# Fitting a minibinder to the strand edge of a DUF2188 protein

An arginine projects from an exposed strand of the target, a DUF2188 domain-containing protein from Methylobacterium, placing a positive charge beside backbone groups available for pairing. The starting design, a 92-residue minibinder, laid a short strand along this edge and a helix across the neighbouring sheet.

Target sequence: MEAEVDWSRYAVVHWTVDLQPDRGELRRCGRTRAFAGLAEAVLFATELNGPQRQTARVDCGGQTYHLPAIERFVTRSDFPHREESEAA

Starting binder sequence: NPELAGAEFDSDRLQIEAGVSERDADGFARHLALVMDPESTLAQLRESRRVLERILRAFERNPEMANSEMARFLKLLVRRARRVVREAERRN

Folding the sequences together gives this model.
Amino acid sequence: MEAEVDWSRYAVVHWTVDLQPDRGELRRCGRTRAFAGLAEAVLFATELNGPQRQTARVDCGGQTYHLPAIERFVTRSDFPHREESEAA
Amino acid sequence: NPELAGAEFDSDRLQIEAGVSERDADGFARHLALVMDPESTLAQLRESRRVLERILRAFERNPEMANSEMARFLKLLVRRARRVVREAERRN
Repeated sequence: MEAEVDWSRYAVVHWTVDLQPDRGELRRCGRTRAFAGLAEAVLFATELNGPQRQTARVDCGGQTYHLPAIERFVTRSDFPHREESEAA
Repeated sequence: NPELAGAEFDSDRLQIEAGVSERDADGFARHLALVMDPESTLAQLRESRRVLERILRAFERNPEMANSEMARFLKLLVRRARRVVREAERRN
């Protein structure tokens, strides 16, 4: 049975980006961005490019969601941004 | 940006420029979420307060970082962390 999701709960996304190689050195940089709602955080995480998305996590309500859970969120019938996620 | 929404932080500045440990930098997002969540337990809030205070102290030791927008945000977060811990202690 599907559990209820509170899409309006404060959420924080963390991911990494690869900085431009500095003459042969690859440097990863962590980014953190806060959202007023879980729906917006999940949508943002799905819009990251492939490598960044692999590193993404969403912290909400003491739970940490990694990519498999993020992908399950966007496939839920009650996901508020379903049309936006499908158009991509 | 009401209520800290839309804030974005560069975790490399936490580690490299301010001297924040890798563990604290990696955990920053979780502790931010915990101090904003009304359902966080007292134990979670106390740990988040400790970590956020440690991060703020690292920024304050470096004059260049102490005047940064991130340091100002961290001050607001630490004030909030202290407040929510006091409130949770009262409920015990």

Every structure and effect on binding here is a computed estimate, presumably sensible but never measured. Each candidate was made from, and compared with, the parent sequence, meaning the best binder so far.

## The strand edge and its surroundings

The first candidate combined D to E at position 10 with R to F at position 30, and it ranked better. In the loop after the binder's strand, D10 had formed a salt bridge with target R31. The longer E10 kept it and also lay against target C29 and R31. In the binder's second helix, F30 touched target D59 as the arginine had, adding a backbone hydrogen bond to it and contact with target G62. Closer packing at either site could explain the gain, and both edits were carried forward.

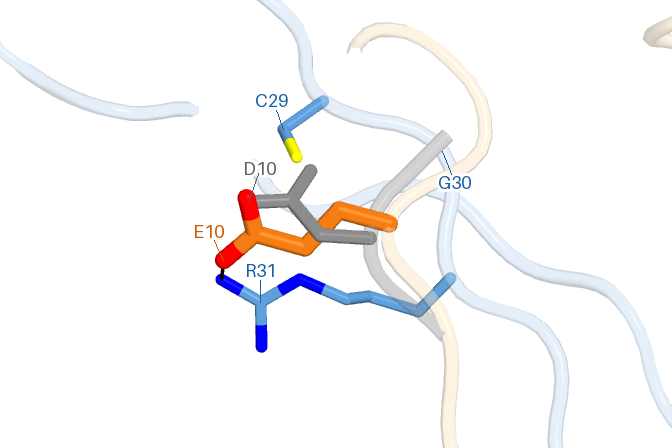
D to E at position 10, with the old side chain gray, the new one orange, and target C29, G30 and R31 blue. Only one of the repeated predictions is pictured each time, with dashes for its possible hydrogen bonds; only those that persist from model to model count as bonds in the text.

A to R at position 5, with E to D at position 10, left the ranking about level. In the binder's opening loop, R5 rested on target A36, whereas alanine had only grazed target Y10 and A34. The shorter D10 lost its salt bridge to target R31, as did binder E8. A gain may have offset a loss, and the parent sequence stayed.

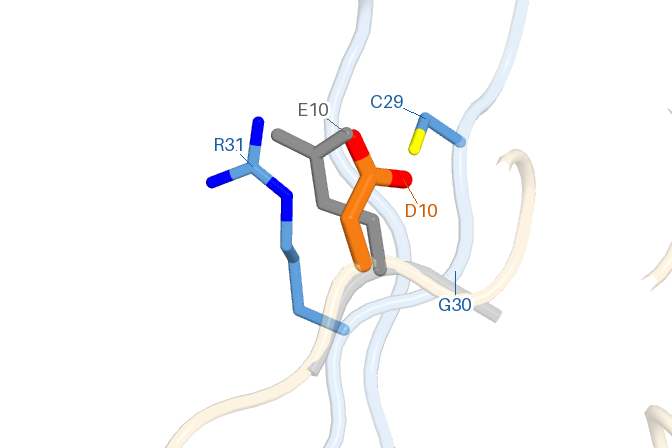
E to D at position 10, beside target C29, G30 and R31.

Pairing A to F at position 7 with E to D at position 10 also had a neutral predicted effect, and neither edit was kept. Binder residue 7 held its backbone hydrogen bond to target A34, a bond that needs no particular side chain. D10 touched target C29 but again lacked the bridge to R31.

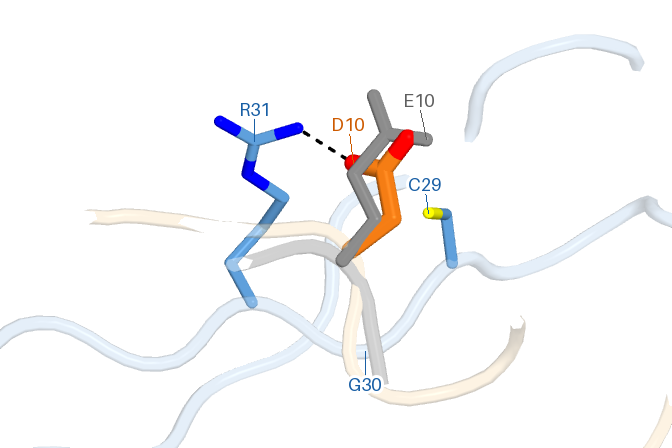
E to D at position 10, with target C29, G30 and R31 drawn.

E to V at position 8 and F to S at position 9 gave a far poorer predicted binder. In the parent's strand, E8 had paired with target R31 and leaned on R33, while F9 had bonded to the backbone of target T32 and packed against that residue. The candidate could not be placed reliably. Losing a charge and an aromatic ring together may have undermined the strand pairing.

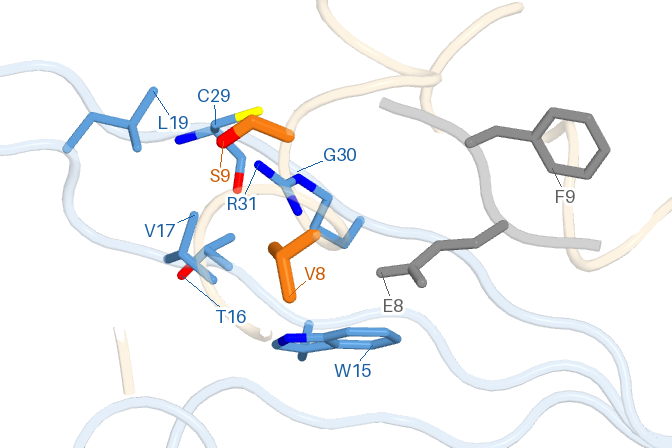
E to V at position 8 and F to S at position 9, overlaid on the parent's pose near target W15, C29, G30 and R31.

## The sheet face and flanking loops

With L to F at position 4 and A to S at position 29, the next candidate ranked about the same and was set aside. Binder residue 4 retained its backbone hydrogen bond to target Y10. In the second helix, S29 still sat on target V12 and added hydrogen bonds to target R57 and D59. Such bonds may only repay the cost of taking a hydroxyl out of water.

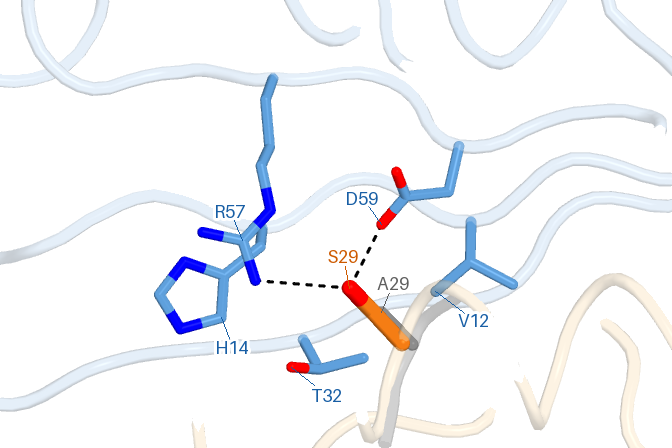
A to S at position 29, among target V12, H14, T32, R57 and D59.

The predicted effect of F to W at position 9 plus D to T at position 37 was negative. W9 preserved the strand contacts with target T32 and reached A34 too. In the loop after the second helix, however, T37 gave up the aspartate's salt bridge to target R9, and binder R13 came near the like-charged target R27. These electrostatic changes may have outweighed the extra packing.

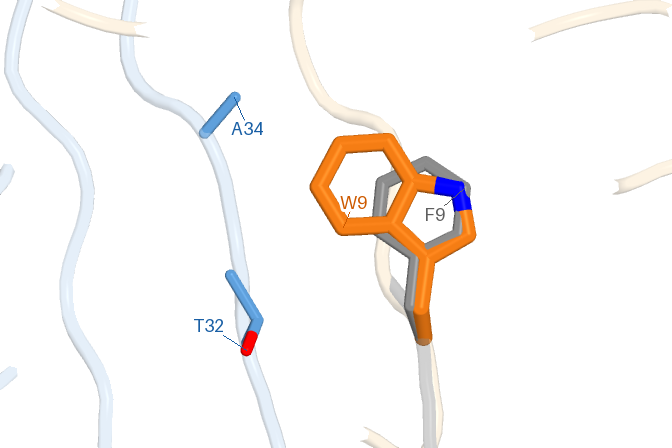
F to W at position 9, beside target T32 and A34.

A candidate carrying E to W at position 10 and E to D at position 39 ranked far worse. Binder E10 had bridged to target R31, and the loop residue E39 had rested against target R9. No dependable pose emerged. A bulky, neutral ring cannot replace a salt bridge, though the shortening at position 39 may also have mattered.

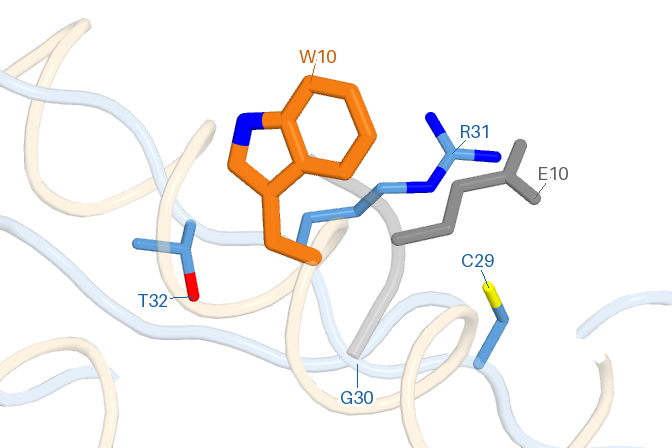
E to W at position 10, overlaid on the parent's pose near target C29, G30, R31 and T32.

A to K at position 29 with L to M at position 32 was predicted to bind far worse. Both original helix residues had covered target V12, and L32 had also met target Y10. The new arrangement was uncertain, but a long, charged lysine plausibly fitted badly where alanine had faced a hydrophobic side chain.

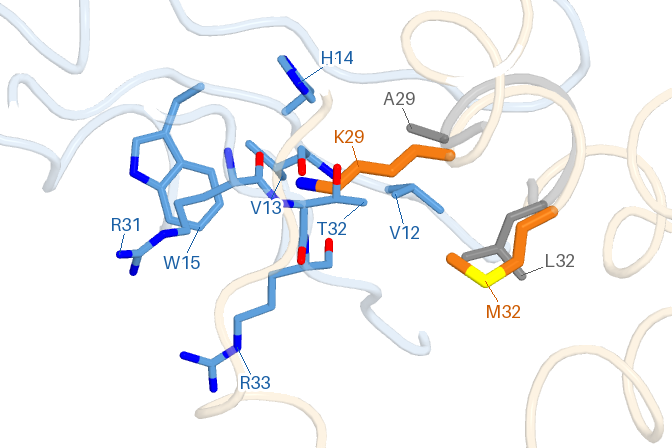
A to K at position 29 and L to M at position 32, overlaid on the parent's pose near target V12, H14 and T32.

D to E at position 12 and A to V at position 29 had a strongly negative predicted effect. D12, in the binder's first helix, had touched target C29, and binder A29 had touched target V12. Although both edits look conservative, the complex was no longer modelled with confidence. Added bulk at either spot may have pushed the surfaces apart.

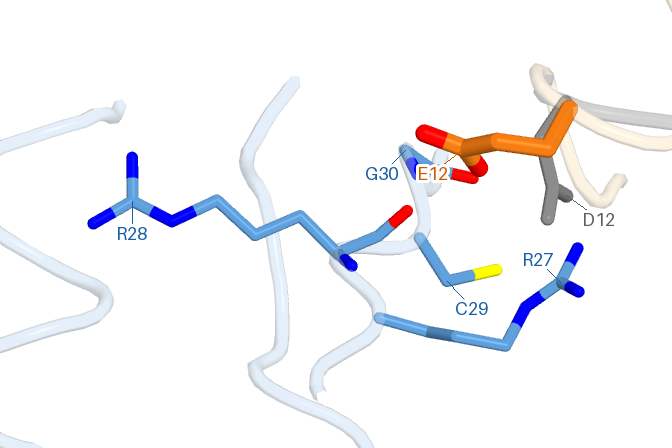
D to E at position 12, overlaid on the parent's pose near target R27, R28, C29 and G30.

Made alone, A to T at position 29 ranked worse. Threonine kept the contact with target V12, reached H14 and T32, and hydrogen-bonded to R57 and D59, but binder L32 lost its hold on target Y10. A branched side chain may have wedged the helix outward, and threonine also suits helices less well than alanine. Extra contacts at one position can come at a neighbour's expense.

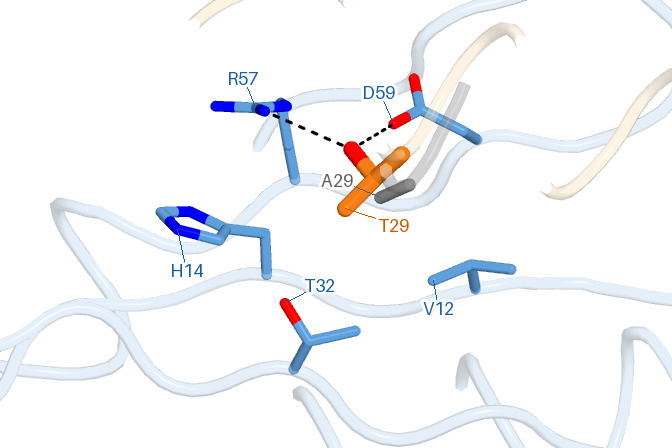
A to T at position 29, among target V12, H14, T32, R57 and D59.

## The target's hairpin and the helices around it

M to F at position 70 produced a better predicted binder and entered the parent sequence. This position, in the binder's fourth helix, had no lasting contact with the target before or after. Elsewhere, binder D12 gained packing and a hydrogen bond with target H14, and binder E8 settled against target R31. Binder F9 stopped packing against target T32, and binder E10 and D12 left target C29. The ring may have adjusted the binder's own fold, but no direct contact explains the gain.

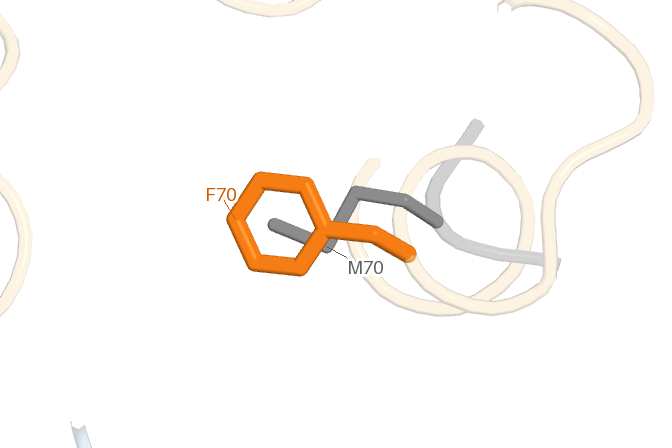
M to F at position 70, with no target residue close enough to draw.

I to R at position 16 together with M to L at position 65 ranked better, and both were retained. In the first helix, isoleucine had scarcely reached target R28. Arginine hydrogen-bonded to that residue's backbone and lay against target R27 despite their like charges, as flat guanidinium groups sometimes do. Binder D12 also gained a hydrogen bond to the backbone of target G30. Loop position 65 had no steady target contact either way, though an indirect contribution remained possible.

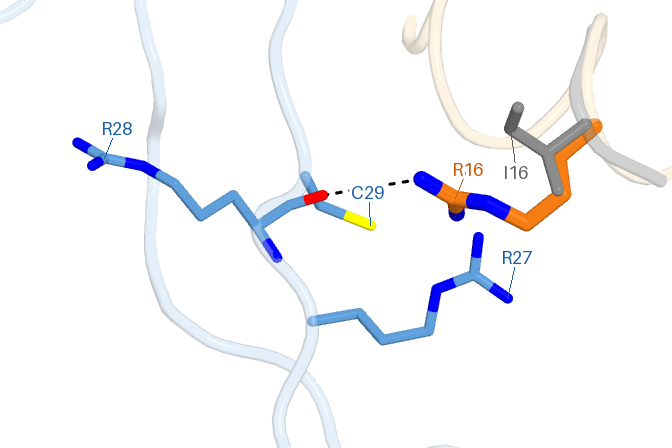
I to R at position 16, beside target R27, R28 and C29.

Predicted binding hardly moved with E to D at position 8 and R to K at position 13, so the parent sequence stood. D8 no longer packed against target W15 or R31 but preserved the salt bridges to R31 and R33, suggesting that charge mattered more than length here. Binder K13, like the arginine, only brushed target C29.

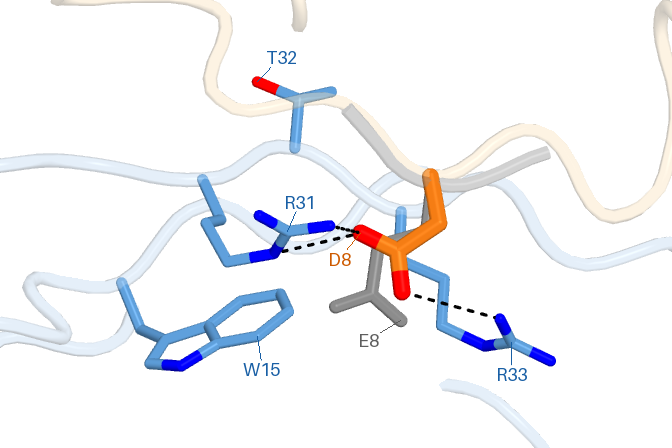
E to D at position 8, near target W15, R31, T32 and R33.

On its own, E to D at position 10 had a negative predicted effect. The shorter acid lost its salt bridge and packing with target R31. Binder D12 also let go of target H14 and stopped packing against G30, although binder F9 regained its packing with target T32. This edit had been neutral in the earlier pairs, so the value of glutamate's reach probably depended on the accompanying edits or the parent sequence.

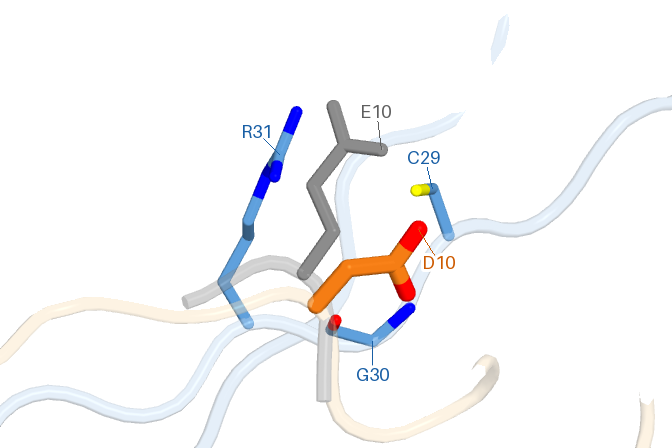
E to D at position 10, near target C29, G30 and R31.

## Where the binder's helices meet the sheet

D to G at position 12 combined with L to P at position 34 ranked far worse. Binder D12 had hydrogen-bonded to target H14 and G30, while L34 had merely skimmed target G61 and G62. The candidate had no trustworthy placement. Glycine removed a bonding side chain, and both glycine and proline tend to destabilize helices, so either edit could have been responsible.

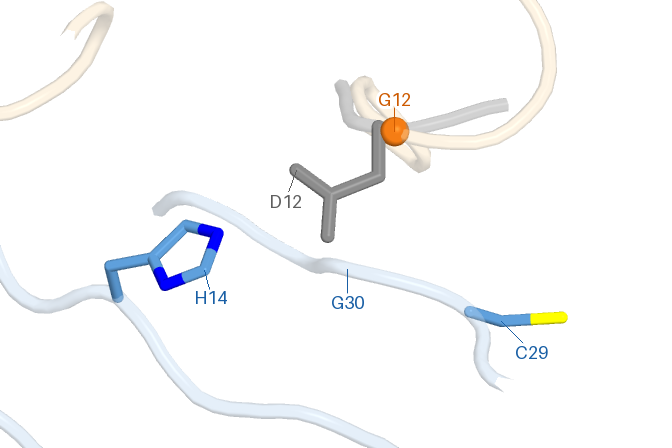
D to G at position 12, overlaid on the parent's pose near target H14, C29 and G30.

A to R at position 33 and D to Y at position 37 made a much poorer predicted binder. Binder A33 had sat against target D59, and binder D37 had paired with target R9. Without a reliable new pose, crowding by arginine and loss of the salt bridge were both plausible causes.

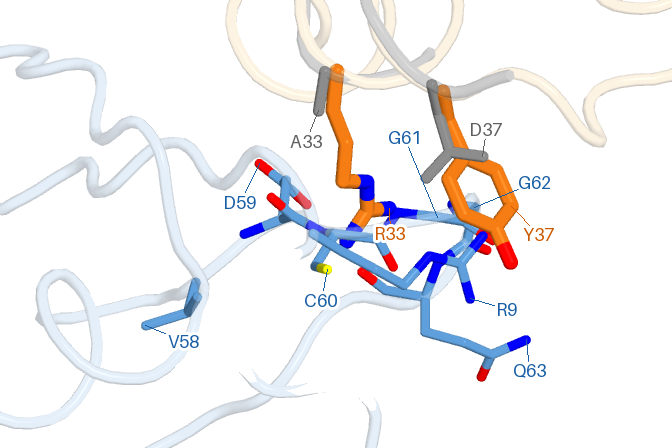
D to Y at position 37 and A to R at position 33, overlaid on the parent's pose near target R9, D59 and G61.

The candidate with D to N at position 12 and A to M at position 29 was predicted to bind far worse. Asparagine removed the charge beside target H14 and G30, while methionine brought a long side chain to the close contact with target V12. Its position on the target was unresolved. Crowding would agree with the other results at position 29, but the two edits could not be separated.

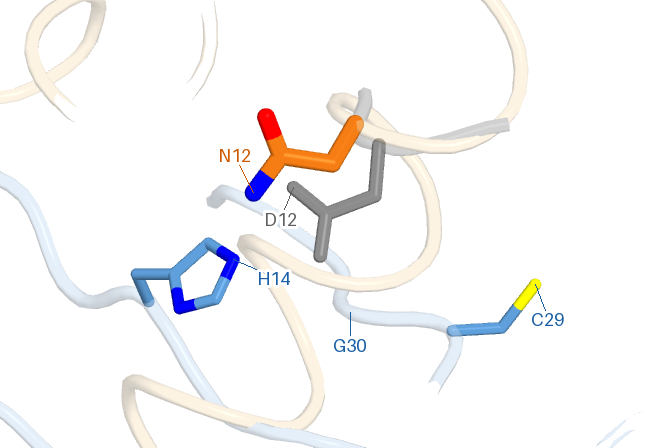
D to N at position 12, overlaid on the parent's pose near target H14, C29 and G30.

## The whole interface

The best design ranked far better than the start. It carried D to E at position 10, I to R at position 16, R to F at position 30, M to L at position 65 and M to F at position 70.

Final binder sequence: NPELAGAEFESDRLQREAGVSERDADGFAFHLALVMDPESTLAQLRESRRVLERILRAFERNPELANSEFARFLKLLVRRARRVVREAERRN

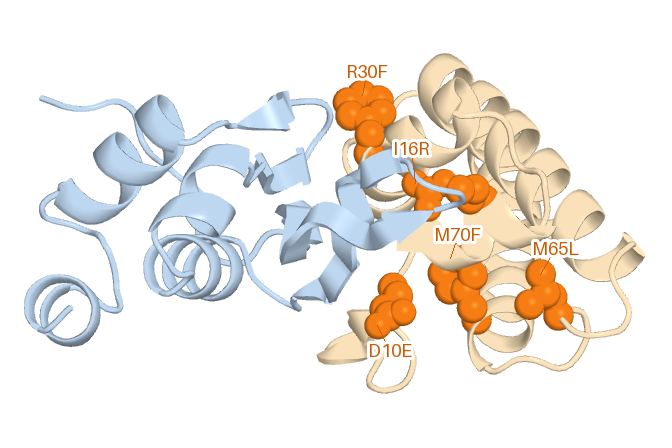
The final complex, with the target pale blue, the binder pale orange, and side chains that differ from the start as orange spheres.

The predictions favored a binder whose positions 6, 7 and 9 paired through the backbone with target A34 and T32, with acids facing the target's arginines. Either acid served at position 8, opposite target R31 and R33, while glutamate was preferred at position 10 in the final design. That design also kept aspartate at position 12 for target H14 and G30, aspartate at 37 for target R9, and phenylalanine at 9, although these were only ever changed alongside other residues.

Across the sheet, the predictions favored small side chains at binder positions 29 and 33, against target V12 and D59, with hydrophobic L32 and M36 covering target Y10. Binder F30 and R16 each arrived in a favorable pair, and F70 helped from outside the interface. The changes to avoid, by these predictions, were branched or long residues at position 29 and, less certainly, bulk at 33, loss of the interface acids, and glycine or proline in the contacting helices.